User: The target is a Streptococcus phosphatase/phosphohexomutase.

Target sequence: MAYKSIIFDMDGVLFETEDYYYQRRFAFLKSKGISLEHLNPLVFVGARSSQIWSLILGDDMGKWDIPKLEADYADFKSLHPTPYGDCVFEEAKEVIPFLKEAGFSLAVASNTDLDEVKRALTESGLLSYFDRVFSATDCEACKPHPAVYEKACQALGNLKSETLVIEDSQLGIAAGVAAGLTVWAIEDKKWGVDQSQASQRIKNVGELREKLK

Starting minibinder: SERLRRFRADLLSTIARLAGAGAPPRQVRQSLFARFFAATDAAPPSEKDELRKIFWKILHAYYRRQRQ

The two are predicted to dock like this:
Amino acid sequence: MAYKSIIFDMDGVLFETEDYYYQRRFAFLKSKGISLEHLNPLVFVGARSSQIWSLILGDDMGKWDIPKLEADYADFKSLHPTPYGDCVFEEAKEVIPFLKEAGFSLAVASNTDLDEVKRALTESGLLSYFDRVFSATDCEACKPHPAVYEKACQALGNLKSETLVIEDSQLGIAAGVAAGLTVWAIEDKKWGVDQSQASQRIKNVGELREKLK
Amino acid sequence: SERLRRFRADLLSTIARLAGAGAPPRQVRQSLFARFFAATDAAPPSEKDELRKIFWKILHAYYRRQRQ
């Protein structure tokens, strides 16, 4: 077997969360009378919160109290926390236990805060199968910086050549490649994400069962 | 519960109406999420979990049909 370690991104790989994040923001902005109909949805995938307002509001940015808008959005998010137990891919619920039982060392490495990553894995029943869990927010920089994947690879204790990264986003794929790791991408049919830096694409994480025999 | 039954029916009828009228999938999803957020805001805490389960079951079925 060529691989001994597998490092998973969380959002879009284990959980169908990118659409939830987009729709929650869309609903909030609509409640403020802010139209999103002319914006490319890709603008929201991976964008940092602090940069998003200039992209959303454009020339209208001066008309808004941005700190107030951010505070209101934080309140809206607290009323609609990400329901990870409902967002988890069924394929992940099946394949993660299988891979652990097959003897793989498993980690999660995400740009999402560590508390949220742990909540997601707890609510989906997956936490106990992962040897290590990492958030890039605890590293020197988030994806596309390689730090979180370098840290995860080192912690699992296998060679870079024995380590596989499963990603879906351009930034995350770039982070894995920059860490010197092999990256497979979950095929994107929703957002039009550029996944060309991945060495292979798969339909979903469930395909790992057959592909890592 | 009657609230839960009405919510389920409302989601299914919304999909049938909008998809039958040729609405793009993004517009269908936006309408479903708007109804979900409104329903959970209006519901007592004891029913929020079940509303969420209903919503995600219907949404996942809708996604599967979209993927063919």

All structures and binding outcomes here come from computed models of the complex, not from measurements.

What does changing binder Phe33 to Leu do?

Model: Predicted affinity decreases sharply, so the starting design remains the parent. Phe33, in the binder's second helix, rests against target Tyr20 and Gln23, whereas the Leu variant cannot be placed reliably on the target. A smaller, branched side chain probably cannot replace the ring's broad face.

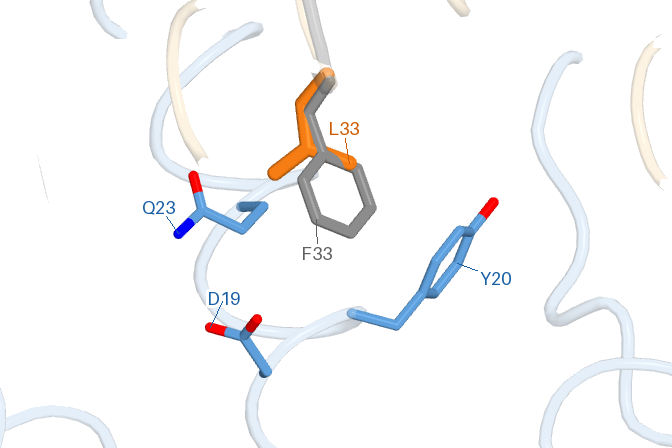
Phe33 to Leu, overlaid on the parent's pose, with the old side chain gray, the new one orange and target Asp19, Tyr20 and Gln23 blue. Each close-up shows one of several predicted models, with close polar atoms joined by dashes; the discussion ignores those that don't recur across predictions.

User: What about Phe33 to Thr together with Phe37 to Thr?

Model: This variant scores far below the parent and is dropped. Binder Phe37, a helical turn from Phe33, contacts target Tyr20, Arg24, Ala27 and His80. With both rings gone, no dependable binding mode emerges. Small, polar threonines likely leave this surface uncovered, though their separate effects are unknown.

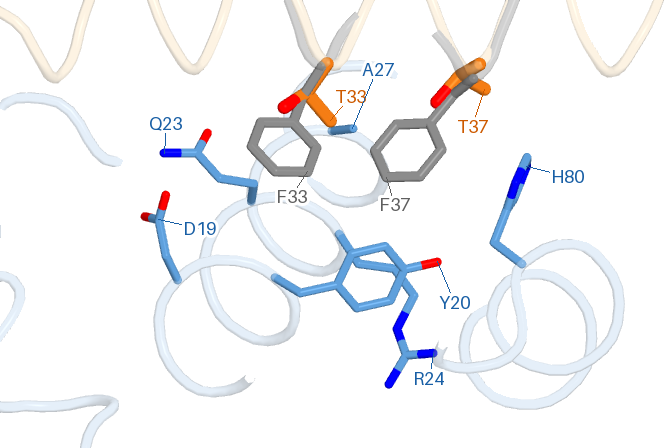
Phe33 to Thr and Phe37 to Thr, overlaid on the parent's pose near target Tyr20, Gln23, Arg24 and His80.

User: How does Asp41 to Glu fare?

Model: It is predicted to bind better and becomes the parent. Asp41, in the binder's second helix, hydrogen bonds to target His80. Glu keeps that bond and also lies against target Leu79 and His80, while binder Thr40 gains contact with His80. The extra methylene seems to supply useful reach without changing the charge.

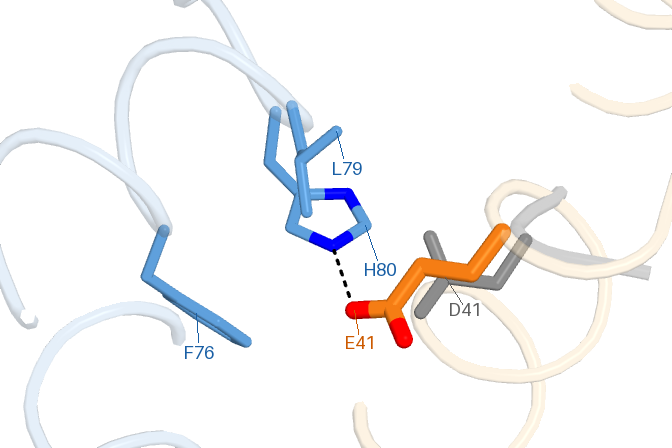
Asp41 to Glu beside target Phe76, Leu79 and His80.

User: And Phe37 to Leu with Tyr63 to Met?

Model: The predicted effect is strongly negative, and neither edit is kept. In the parent, Phe37 sits among target residues including Tyr20, Phe76 and His80, and Tyr63, in the binder's third helix, hydrogen bonds to target Asp19. The variant's placement is uncertain. Losing the ring at 37, the hydroxyl at 63, or both could be responsible.

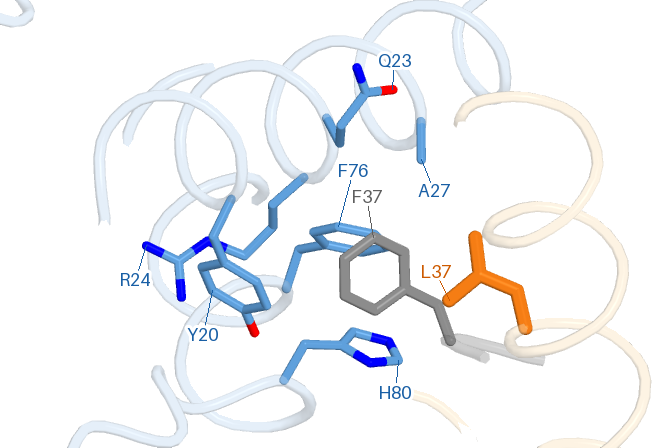
Phe37 to Leu among target Tyr20, Arg24, Phe76 and His80.

User: What happens with Arg52 to Phe?

Model: It scores far below the parent, which stays. Arg52, in the binder's third helix, leans on target Pro83 and forms a salt bridge with target Asp86. Phe cannot pair with that carboxylate, which may explain why no convincing complex is predicted.

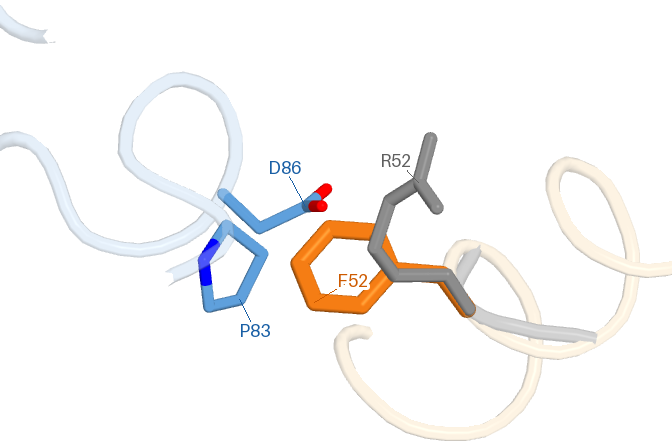
Arg52 to Phe, overlaid on the parent's pose beside target Pro83 and Asp86.

User: What about Gln30 to Arg plus Ala34 to Leu?

Model: Predicted affinity increases, and both edits enter the parent. In the binder's second helix, Arg30 contacts target Phe26 as Gln did. Binder Ala34 had no consistent partner, but Leu reaches target Ala27 and Lys30. Added nonpolar packing is a plausible reason, although this variant does not separate the two edits.

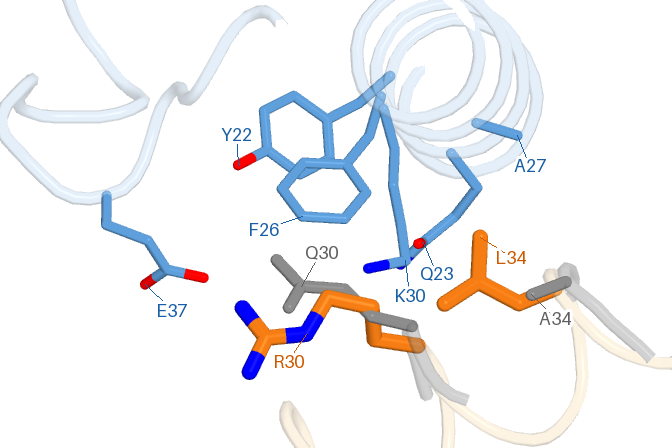
Gln30 to Arg and Ala34 to Leu near target Tyr22, Phe26, Ala27 and Lys30.

User: How about Phe37 to Met with Trp56 to Asn?

Model: The pair is predicted to bind much worse and is discarded. Trp56, in the binder's third helix, covers target Tyr20, Pro83, Asp86 and Cys87, and binder Phe37 meets the same tyrosine. The variant has no trustworthy pose, perhaps because it strips aromatic packing from around that residue.

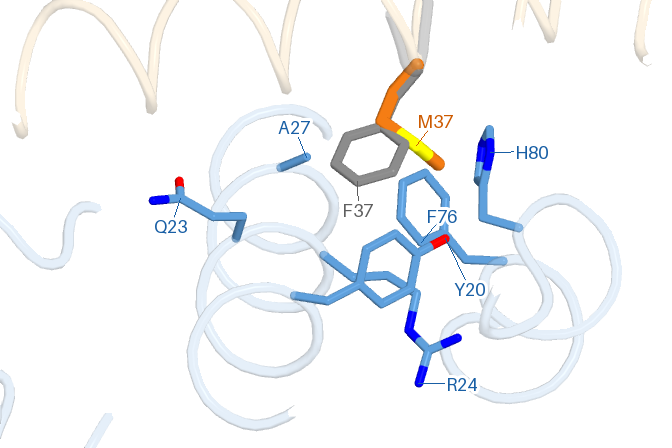
Phe37 to Met, overlaid on the parent's pose near target Tyr20, Arg24, Ala27 and His80.

User: And Phe33 to Leu combined with Phe37 to Trp?

Model: Predicted affinity decreases steeply, leaving the parent unchanged. Both binder phenylalanines touch target Tyr20 and Gln23, but their replacements cannot be located with confidence. Leu33 was already very damaging alone, so this says little about whether Trp fits at 37.

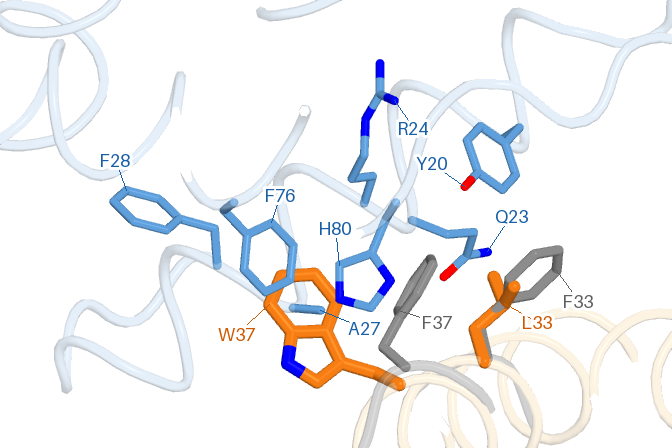
Phe33 to Leu and Phe37 to Trp, overlaid on the parent's pose near target Tyr20, Gln23, Phe28 and His80.

User: What do Phe37 to Tyr and Arg52 to Gln do together?

Model: Their predicted effect is heavily negative, so both are set aside. No reliable complex is available to inspect. Tyr adds a hydroxyl where Phe fits among target Tyr20, Ala27 and His80, and Gln removes the charge that pairs with target Asp86. Either could hurt.

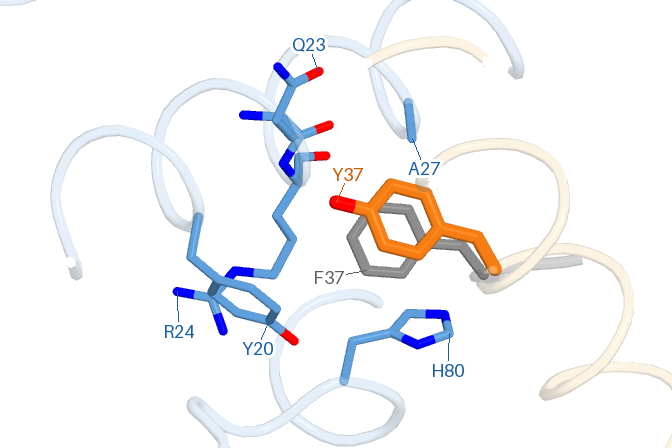
Phe37 to Tyr, overlaid on the parent's pose near target Tyr20, Ala27 and His80.

User: What about Thr40 to Leu?

Model: It scores below the parent and is not kept. Both side chains touch target His80 from the binder's second helix. With Leu, however, binder Glu41 loses its hydrogen bond and packing with His80, and binder Phe37 trades target Gln23 for Phe76. The added bulk appears to disturb its neighbours.

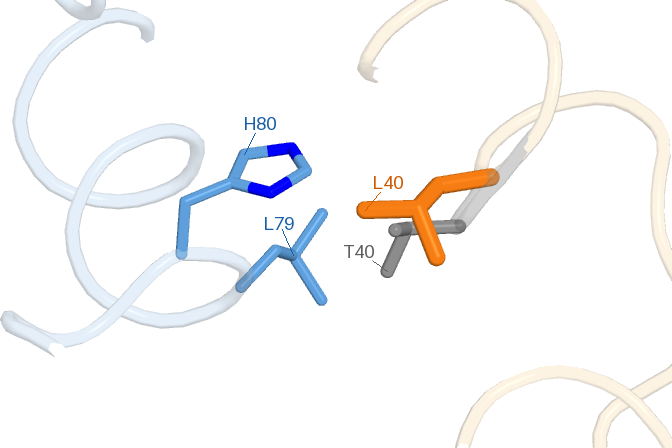
Thr40 to Leu beside target Leu79 and His80.

User: How does Ala19 to Glu compare?

Model: Predicted affinity is essentially unchanged, and the parent retains Ala. This position in the binder's first helix makes no lasting target contact with either residue, so the new charge presumably has little to act on.

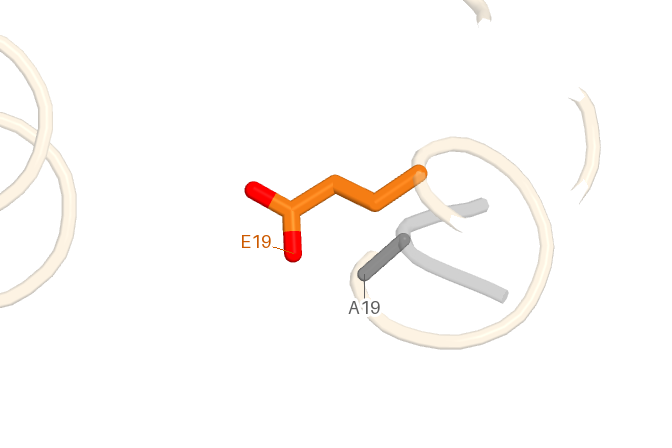
Ala19 to Glu, with no target residue close enough to draw.

User: And Glu47 to Gln?

Model: The variant scores about level with the parent, so Glu stays. Neither side chain, in the binder's third helix, consistently reaches the target, which fits the neutral result.

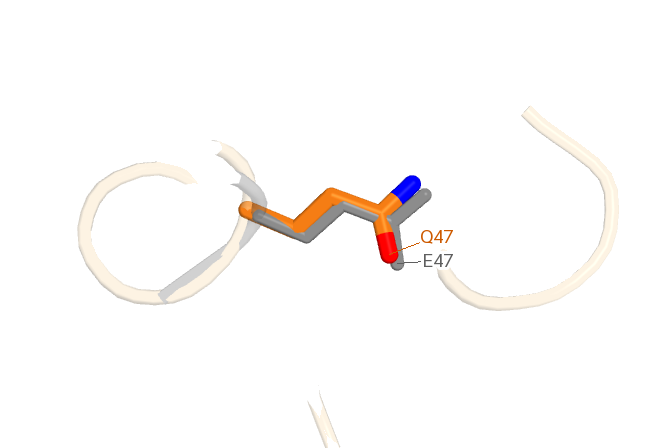
Glu47 to Gln, with no target residue within drawing range.

User: What happens with Leu34 to Lys and Glu41 to Asn?

Model: This variant is predicted to bind far worse and is dropped. Its position on the target is unresolved. Lys would bring a positive charge where Leu meets target Ala27 and Lys30, while the shorter Asn might lose Glu's hold on target His80. The cost cannot be assigned to either alone.

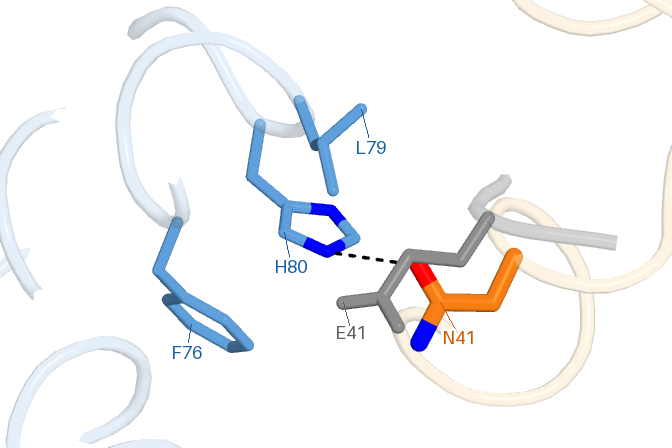
Glu41 to Asn beside target Phe76, Leu79 and His80.

User: What about Leu34 to Val?

Model: Predicted affinity decreases, so Leu stays. Leu spans target Ala27 and Lys30, whereas Val only grazes Lys30. Both are hydrophobic, which suggests that length matters here.

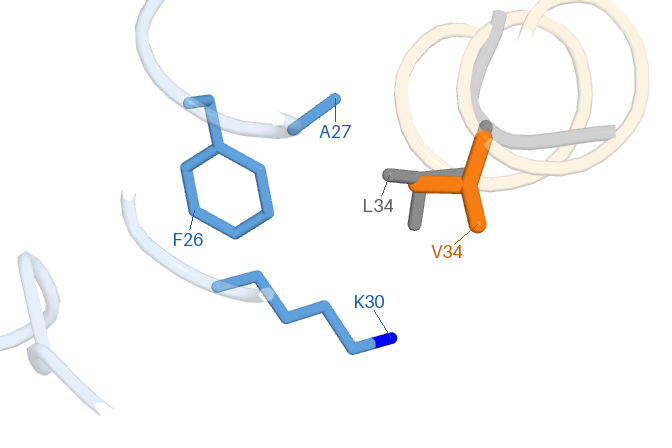
Leu34 to Val near target Phe26, Ala27 and Lys30.

User: How does Trp56 to His fare?

Model: It scores far below the parent and is rejected. His still touches target Tyr20, Pro83 and Asp86 but misses Cys87. Binder Arg52 also gives up its salt bridge to target Asp86, instead contacting target Pro81 and hydrogen bonding to the backbone of target Leu79. The smaller, more polar ring may suit this largely nonpolar patch poorly and unsettle the nearby charge pair.

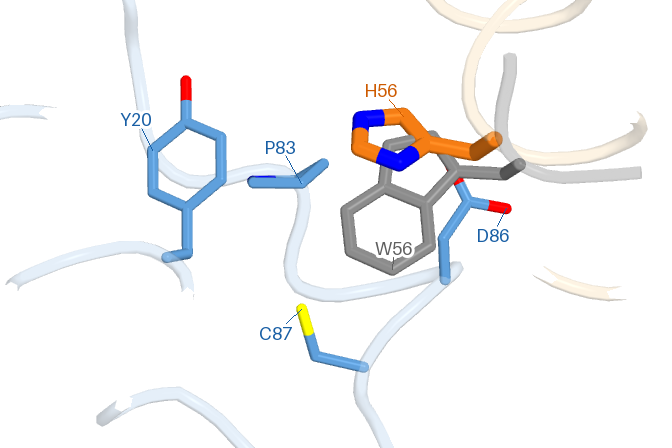
Trp56 to His among target Tyr20, Pro83, Asp86 and Cys87.

User: And Arg26 to Leu?

Model: The predicted effect is positive, making this the parent. Arg26, in the binder's second helix, only brushes target Pro41 and Lys190, while Leu settles against target Tyr22. Binder Arg29 and Tyr63 also gain packing against target Asp19 and Glu16, respectively. A nonpolar contact with a ring probably serves better than a positive charge near a lysine.

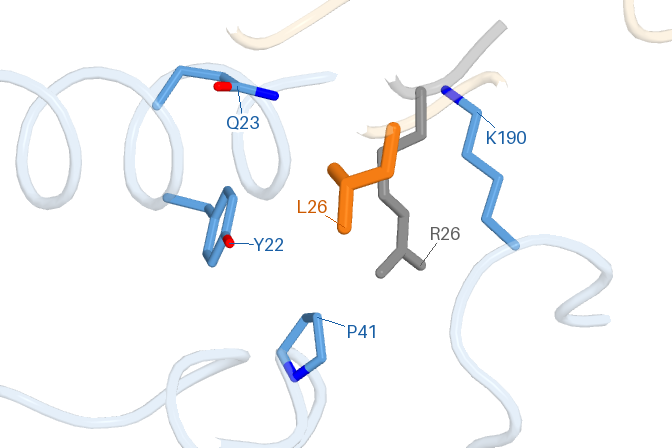
Arg26 to Leu near target Tyr22, Gln23, Pro41 and Lys190.

User: What about Ala19 to Glu together with Trp56 to Phe?

Model: Predicted affinity increases, and both edits are carried forward. Binder Glu19 still has no regular target partner. Phe56 preserves Trp's contacts with target Tyr20, Pro83, Asp86 and Cys87, and binder Tyr63 gains packing against target Asp19. Since Glu19 alone was neutral in an earlier parent, Phe56 is the likelier cause. A compact ring may fit well provided it is nonpolar, unlike His, but its unchanged contacts do not explain the gain.

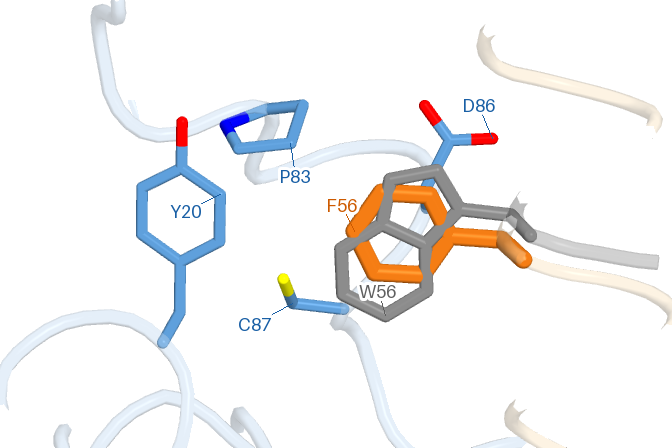
Trp56 to Phe among target Tyr20, Pro83, Asp86 and Cys87.

User: Which design ranks highest, and what does this target want from a binder?

Model: That variant ranks highest, scoring far above the start with a confidently predicted interface. It carries Ala19 to Glu, Arg26 to Leu, Gln30 to Arg, Ala34 to Leu, Asp41 to Glu and Trp56 to Phe.

Final sequence: SERLRRFRADLLSTIARLEGAGAPPLQVRRSLFLRFFAATEAAPPSEKDELRKIFFKILHAYYRRQRQ

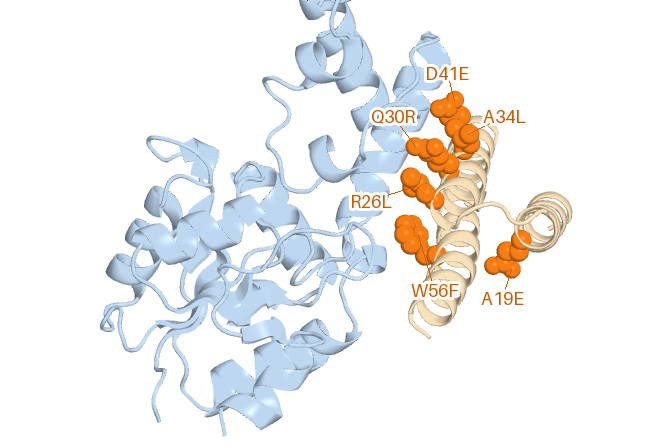
The whole final complex, with the target pale blue, the binder pale orange and side chains that differ from the start as orange spheres.

The predictions favor an aromatic core around target Tyr20, supplied by Phe at binder positions 33, 37 and 56, although 37 was never edited alone. Beside it, they favor Leu26 against target Tyr22 and Leu34 reaching target Ala27 and Lys30, with binder Arg30 lying along target Tyr22 and Phe26.

Around that core, they favor polar partners: binder Glu41, next to a small Thr40, for target His80, and binder Arg52 for target Asp86. The final model also pairs binder Arg29 and Tyr63 with target Asp19, binder His60 with the backbone of target Asp86, and binder Arg67 with target Glu16, though no variant isolates their value.

The predictions argue against removing the core rings, putting a polar ring at 56, shortening 34, crowding 40 or losing the positive charge at 52.